The target is bacterial ribosome-binding factor A.

Target sequence: MKRIDDVVRRVIGEALLDKVADPRIGLVSVTRVEVSPEFDTARVWVTVLGDSVVRERSLAGLRSAAPFLQSEIAKAVRMRRVPRLRFLYDDAVDRGFRVDEALRGLGPETESGETGDGDGGRSDA

Starting binder: SKDEQVRQAAYFLLLVLPQERPDEAAYRELEPKILKLNPEDLIKEFKKRIEKIPDDPFLQKQAKKILKRMEEIAAQ

Modelled complex:
């Protein structure tokens, strides 16, 4: 990971914790940043605690906060240009959690095959 | 379910905690407990671990915020 990627990740993470007050943004963590070689964009992977509704609201709030976050980056880092931020969802937490759950043999795995849409019908072969 | 939501929040918190030695051993100790402990005992375990976080004010604040969310979910 490039040094600039780590600095930008830290700046965004700290700003989200202390300076951004958008109520749409839930509990988020910046997991990875990739600043383009030309410094015109930065991909910002985030994970969000909650269901898909909370996730989408949080992403919308993050996109609305992007100009403020870009100004924070500009204050902290001397760059030829300040990158536009592209927020991407990192679902590694959800995937890791479900894999661990399955490997330990806990109940949710046995229920996945019973989530058919039609109630009252089990006459299928 | 509330229990599943607390467990997901615990896993989210685990990813925030420092993964360096000696804290690497704490991570491996806590991860299996996420699926085994009831929500209240799980919250107690993570509270103890947060108290051991190195002097990093932003990490401590982040971890405490997630822990508070776990407590709120469990209380619903």
């Amino acid at each position: 990971m490039k040094r600039i990627d780590d600095v930008v990740r830290r700046v965004i993470g700290e700003a989200l914790l202390d300076k951004v007050a958008d109520p749409r943004i839930g509990l988020v963590s910046v997991t990875r940043v990739e600043v383009s070689p030309e410094f015109d964009t930065a991909r910002v992977w985030v994970t969000v605690l909650g269901d898909s509704v909370v996730r989408e609201r949080s992403l919308a709030g993050l996109r609305s906060a992007a100009p403020f976050l870009q100004s924070e980056i500009a204050k902290a880092v001397r760059m030829r240009r300040v990158p536009r931020l592209r927020f991407l969802y990192d679902d590694a937490v959800d995937r890791g959690f479900r894999v661990d759950e399955a490997l330990r043999g806990l109940g949710p795995e046995t229920e996945s095959g019973e989530t058919g849409d039609g109630d009252g019908g089990r006459s299928d072969a | 379910s509330k229990d599943e939501q607390v467990r997901q929040a615990a896993y989210f918190l685990l990813l925030v905690l420092p993964q360096e030695r000696p804290d690497e051993a704490a991570y491996r100790e806590l991860e299996p407990k996420i699926l085994k402990l009831n929500p209240e005992d799980l919250i107690k375990e993570f509270k103890k671990r947060i108290e051991k976080i190195p002097d990093d004010p932003f990490l401590q604040k982040q971890a405490k915020k997630i822990l508070k969310r776990m407590e709120e979910i469990a209380a619903q």

Every structure and outcome here is a computed prediction, and none has been tested in the lab.

Round 1 makes three mutations in the binder: Q8K, L35I and K61E. Gln8 rests on the target's Phe97, Leu35 on its Phe97, Asp100 and Arg104, and Lys61 lies against its Leu17 while forming a salt bridge with Asp18. By the model, this variant is less likely to bind, and it has no reliable placement. Glu61 could repel Asp18, though any of the three may be responsible. The starting design remains the template, the best so far, on which each round builds.

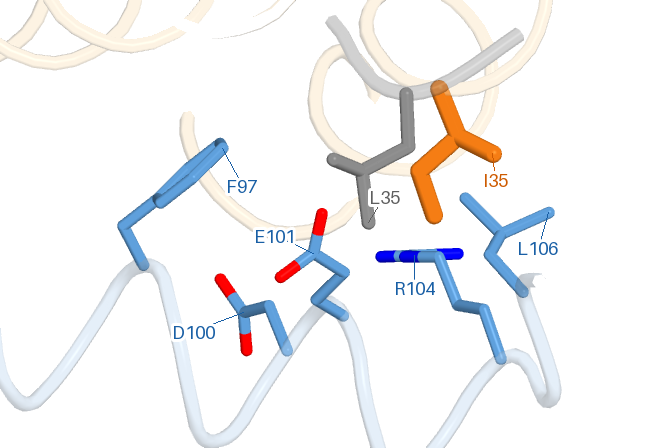
L35I, overlaid on the earlier pose near Phe97, Asp100 and Arg104, with the old side chain gray, the new one orange and target residues blue. Only one of the repeated predictions is pictured each time, with dashes for its possible hydrogen bonds; the text counts only contacts that most of the models share.

Round 2 tries Q19N, in a binder loop with no lasting hold on the target. Predicted binding is about the same. Asn19 stays clear too, which probably explains it, and the template stands.

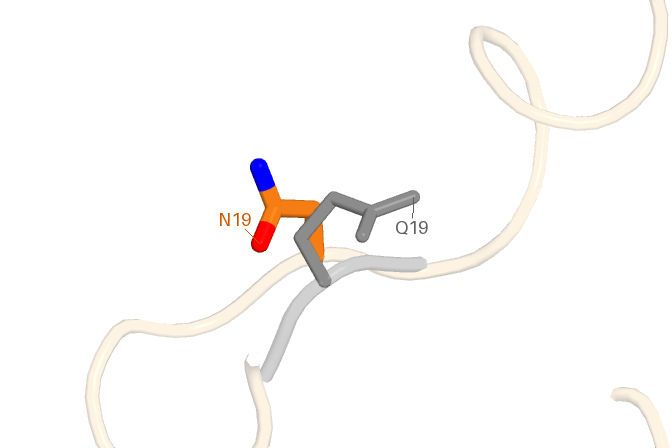
Q19N, with the old binder overlaid on the new pose and no target residue close enough to draw.

Round 3 combines Q8F, L15V and K61F, replacing side chains that touch the target's Phe97, Val93 and Leu17/Asp18, respectively. The model finds binding less likely and cannot settle on a pose. Phe61 cannot form a salt bridge, but its effect is mixed with the others. All three are dropped.

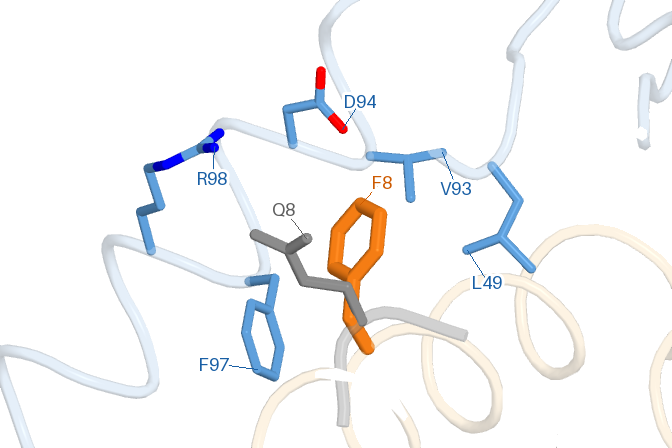
Q8F beside target Val93, Phe97 and Arg98.

Round 4 is L35M, changing the leucine that lies on target Phe97, Asp100 and Arg104. The modelled chance of binding hardly moves. Met35 keeps Phe97 and Arg104 and trades Asp100 for Glu101, apparently an even exchange between similar hydrophobic side chains. Leucine stays.

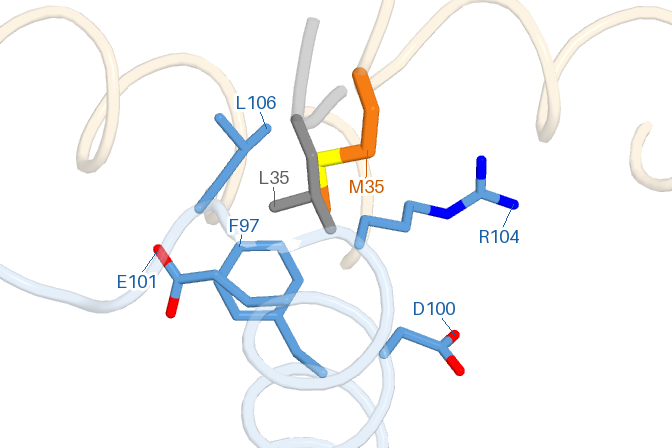
L35M among target Phe97, Asp100, Glu101 and Arg104.

Round 5 brings E4Q, F58M and K61R. Glu4 touches target Phe97 near the negatively charged Glu101, Phe58 covers Glu14, Leu17 and Asp18, and Lys61 meets Leu17 and Asp18. The variant is about as likely to bind as the template, by the model. Gln4 only grazes Phe97, Met58 moves to Arg10, Gly13 and Glu14, and Arg61 keeps the salt bridge but leaves Leu17. The binder's Gln62 gains a hydrogen bond to Ser29. Gains and losses may cancel, and nothing is kept.

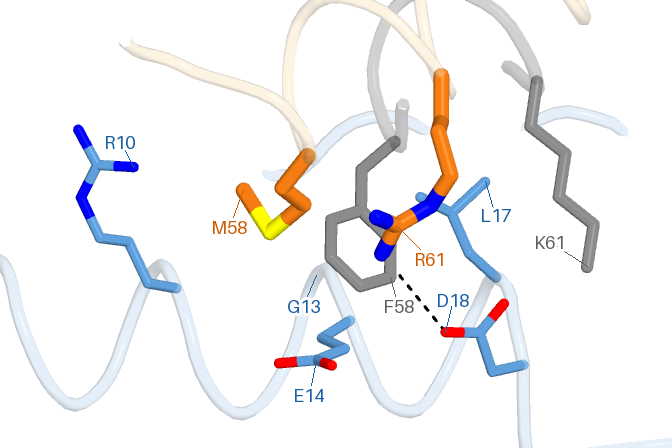
F58M and K61R along target Arg10, Gly13, Glu14, Leu17 and Asp18.

In round 6, F58Y adds a hydroxyl to the ring covering target Glu14, Leu17 and Asp18. The prediction is essentially unchanged. Tyr58 retains only Glu14, and some packing is lost elsewhere, perhaps offset by a new salt bridge from binder Glu20 to target Arg10. Phe58 remains.

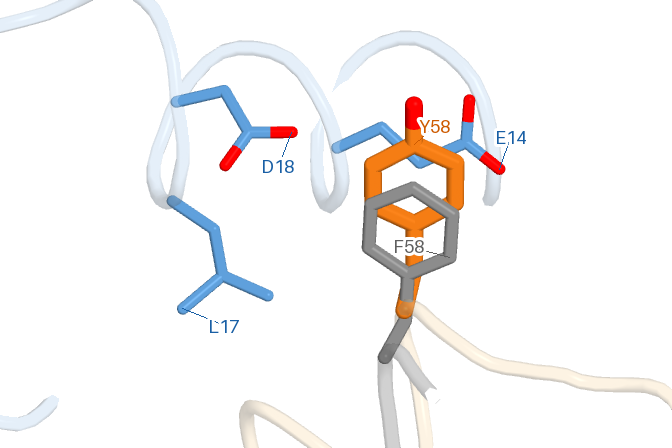
F58Y near target Glu14, Leu17 and Asp18.

Round 7, E4R, reverses the charge of the residue sitting on target Phe97 close to Glu101. This design is more likely to bind, by the model. Arg4 packs against both and forms a salt bridge with Glu101, so the gain plausibly comes from turning repulsion into attraction. It becomes the template.

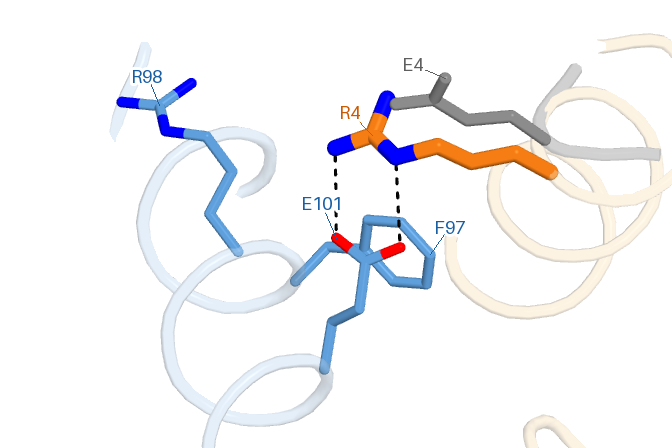
E4R next to target Phe97, Arg98 and Glu101.

Round 8 tests R4Q, K61S and I66L. Arg4 and Lys61 pair with the target's Glu101 and Asp18, while Ile66 just brushes Leu27. The model rates binding far less likely and offers no trustworthy pose. Removing both positive charges is a reasonable suspect, although the mutations are not separated. The template is unchanged.

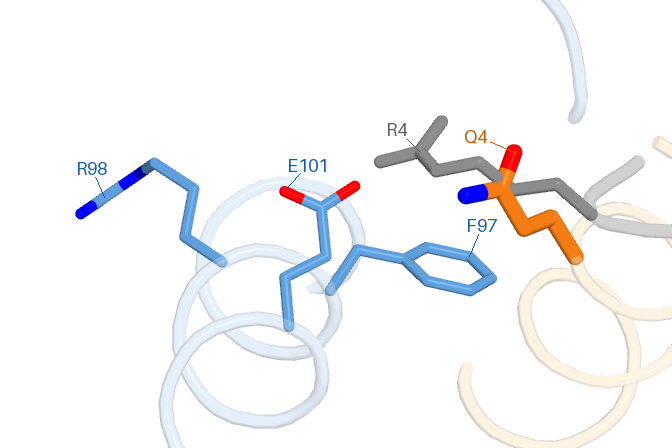
R4Q by target Phe97, Arg98 and Glu101.

Round 9 makes K61Y alone, at the lysine spanning target Leu17 and Asp18. Binding becomes less likely in the model, again without a dependable pose. Every variant lacking a positive charge here has fared worse, while the one with arginine held level, suggesting that the pairing with Asp18 matters. Lys61 stays.

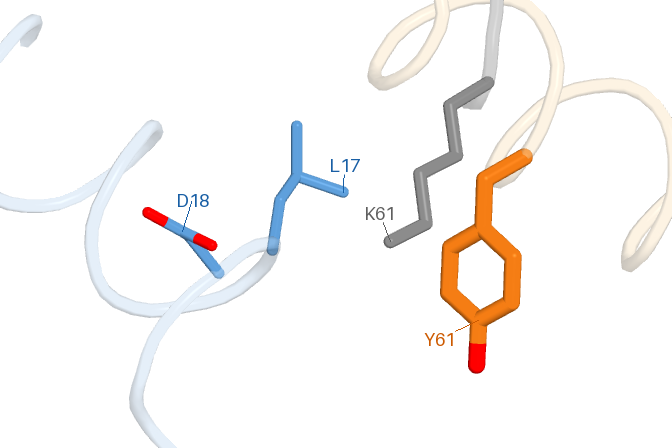
K61Y beside target Leu17 and Asp18.

Round 10 introduces A9L, Q62M and R69S, whose original residues contact the target's Leu49, Leu17 and Leu27, respectively. By the model, the result is much less likely to bind. With its placement uncertain, there are no contacts to explain why. Leu9 might crowd a space suited to alanine, but that is a guess, and the set is discarded.

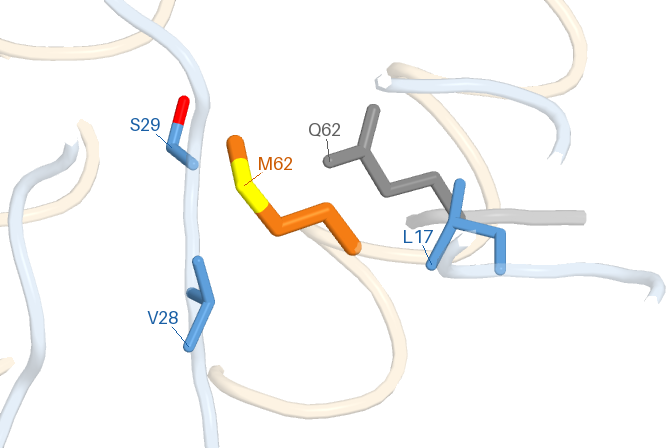
Q62M near target Leu17, Val28 and Ser29.

Round 11 tries R69W, where arginine leans on target Leu27. The modelled likelihood of binding falls. Trp69 reaches both Leu27 and Leu49, but the binder's Lys61 comes off Leu17. The bulky ring may gain local packing at the expense of fit further along the helix, and it is not kept.

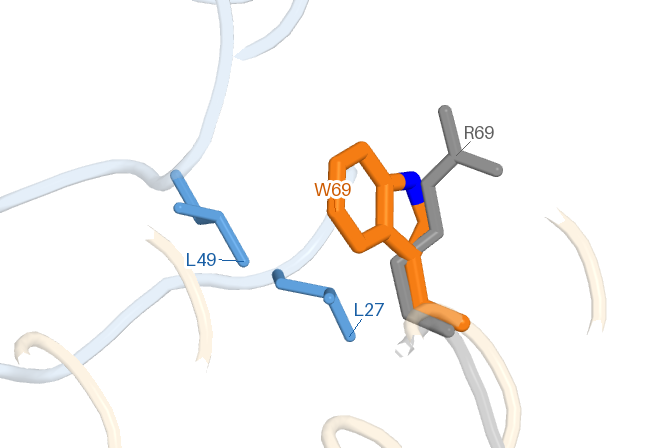
R69W with target Leu27 and Leu49.

Round 12 puts L35F in the binder's second helix, facing target Phe97, Asp100 and Arg104. The model now considers binding more likely. Phe35 keeps those neighbours and adds Glu101 and Leu106, while binder Glu31 settles against Asp100. A broad ring seems to cover this patch better than leucine or methionine, and this is the new template.

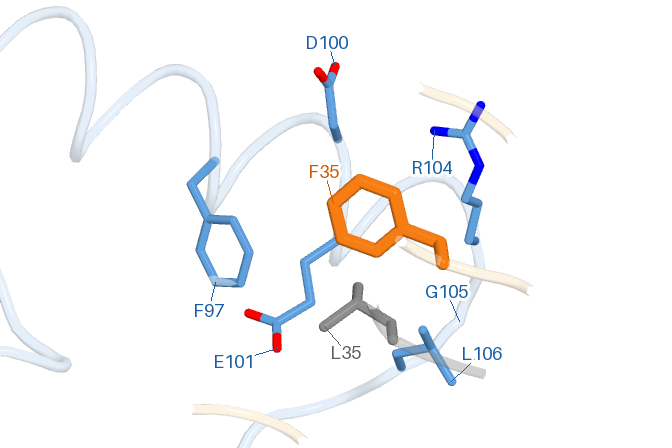
L35F amid target Phe97, Asp100, Glu101, Arg104 and Leu106.

Round 13 is E31D. Glu31 lies against the target's similarly charged Asp100 and forms a salt bridge with Arg104. The variant is far less likely to bind, by the model. Asp31 scarcely reaches Arg104 and no longer packs on Asp100. It may keep the cost of a negative charge while being too short for the compensating contacts, and aspartate also favors helices less. Glu31 stays.

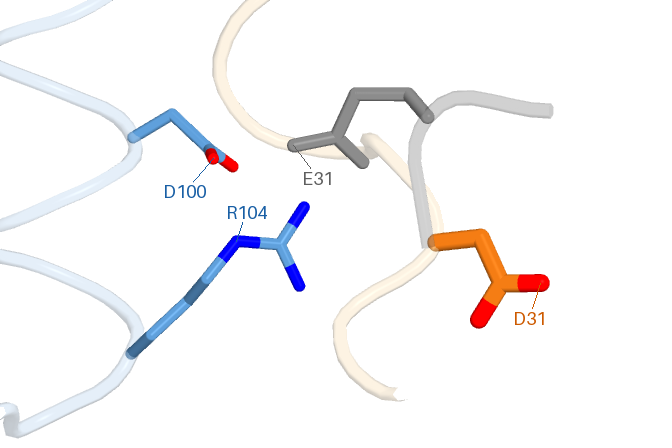
E31D near target Asp100 and Arg104.

In round 14, Q62I replaces a glutamine that touches target Leu17 and hydrogen bonds to the backbone of Val28. Binding is predicted to be less likely. Ile62 still meets Leu17 but cannot make the hydrogen bond, and binder Phe12 loses Val28 as well. The amide probably helps position the binder against this strand, and it is retained.

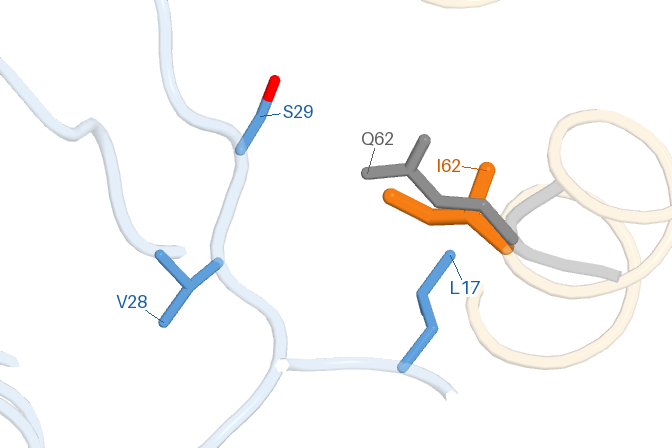
Q62I beside target Leu17, Val28 and Ser29.

Round 15 combines Y11L, F35Y and K65A. Tyr11 lies along target Val93, Gly96, Phe97 and Asp100, hydrogen bonding to Asp100 and the Gly96 backbone. Phe35 covers the patch from Phe97 to Leu106, and Lys65 rests on Leu27. The modelled chance of binding drops sharply. The binder shifts: Leu11 has no hydrogen bonds to the target, Tyr35 keeps only Phe97 and Asp100, and Ala65 hardly reaches Leu27. With so much disturbed, no single mutation can be blamed, and none carries forward.

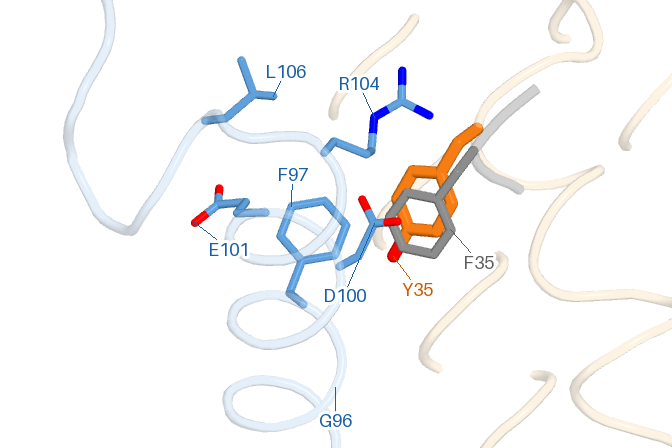
F35Y with target Phe97, Asp100, Glu101, Arg104 and Leu106.

Round 16 tests I66M, at a residue that only skims target Leu27. The model makes this one less likely to bind. Met66 packs more fully on Leu27, while binder Phe12 leaves Ser29. That same loss accompanied the improvement with E4R, so the contacts offer no clear explanation. Ile66 remains.

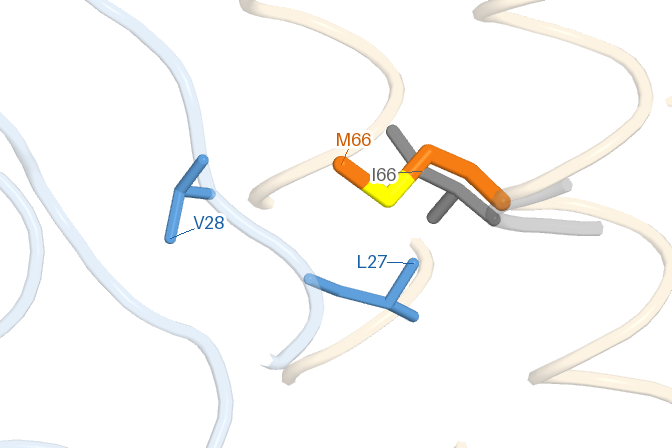
I66M near target Leu27 and Val28.

Round 17, R4I, changes the arginine that lies on target Phe97 and pairs with Glu101. By the model, binding is less likely. Ile4 makes only glancing contact with either, the pose moves, and binder Gln62 loses its hydrogen bond to Val28. Both reach and positive charge appear useful here, so Arg4 stays.

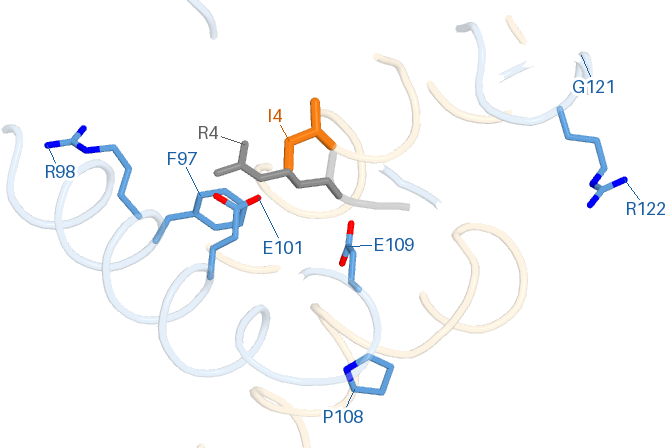
R4I with target Phe97, Arg98 and Glu101.

Round 18 makes L15Y, E31V and R49Q. Leu15 touches target Val93, Glu31 contacts Asp100 and Arg104, and binder Arg49 has no regular partner on the target. This combination is more likely to bind, by the model. Tyr15 stays on Val93, Val31 packs on Asp100, Gln49 remains out of contact, and binder Asp56 gains a salt bridge to target Arg10. The bridge to Arg104 is evidently dispensable in this setting. Removing a negative charge beside Asp100 may help, but the credit cannot be divided. All three enter the template.

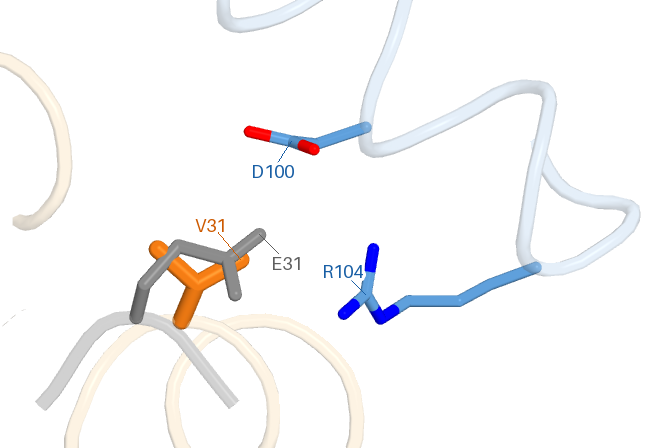
E31V beside target Asp100 and Arg104.

Round 19 tries D3E, P18K and E29K, all at binder positions without persistent target contacts. The model judges it much less likely to bind. The pose shifts, with Lys29 touching target Asp18 and binder Arg7 pairing with Glu101, while Ala9 leaves Leu49 and both Val31 and the Tyr11 hydrogen bond come off Asp100. Altered surface charge or loss of the loop proline could be behind the movement. The template stands.

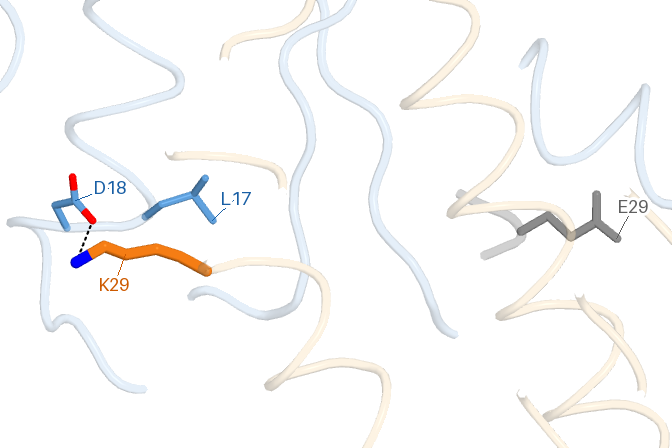
E29K near target Leu17 and Asp18, with the old binder overlaid on the new pose.

The best design overall is the one from round 18, carrying E4R, L15Y, E31V, L35F and R49Q. By the model, it is far more likely to bind than the starting design, and its interface is predicted with confidence.

Final binder: SKDRQVRQAAYFLLYVLPQERPDEAAYRELVPKIFKLNPEDLIKEFKKQIEKIPDDPFLQKQAKKILKRMEEIAAQ

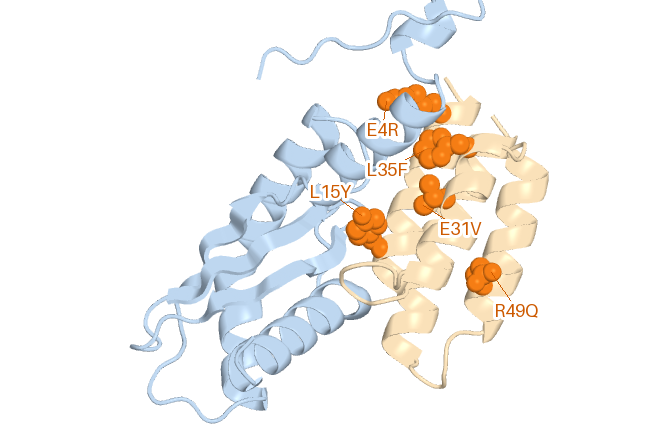
The whole final complex, with the target pale blue, the binder pale orange and side chains that differ from the start as orange spheres.

Along the target helix bearing Phe97, the predictions favor a long positive side chain at binder position 4 to meet Glu101, and phenylalanine at 35 to reach across to Leu106. The best design also has Tyr11 hydrogen bonding to Gly96 and Asp100, Tyr15 on Val93 and a neutral Val31 against Asp100, though these were never isolated. Ala9 and Phe12 cover the target's Leu49 region, with Phe12 untested. Toward the target's Leu17, the predictions favor a positive charge at 61 for Asp18 and glutamine at 62 for the Val28 backbone, while 58 seems more tolerant.

They disfavor aspartate at 31, isoleucine at 4 or 62, and losing the charge at 61. Extra packing on Leu27 from Met66 or Trp69 does not pay off in the model, and even mutations outside the interface can unsettle the predicted pose.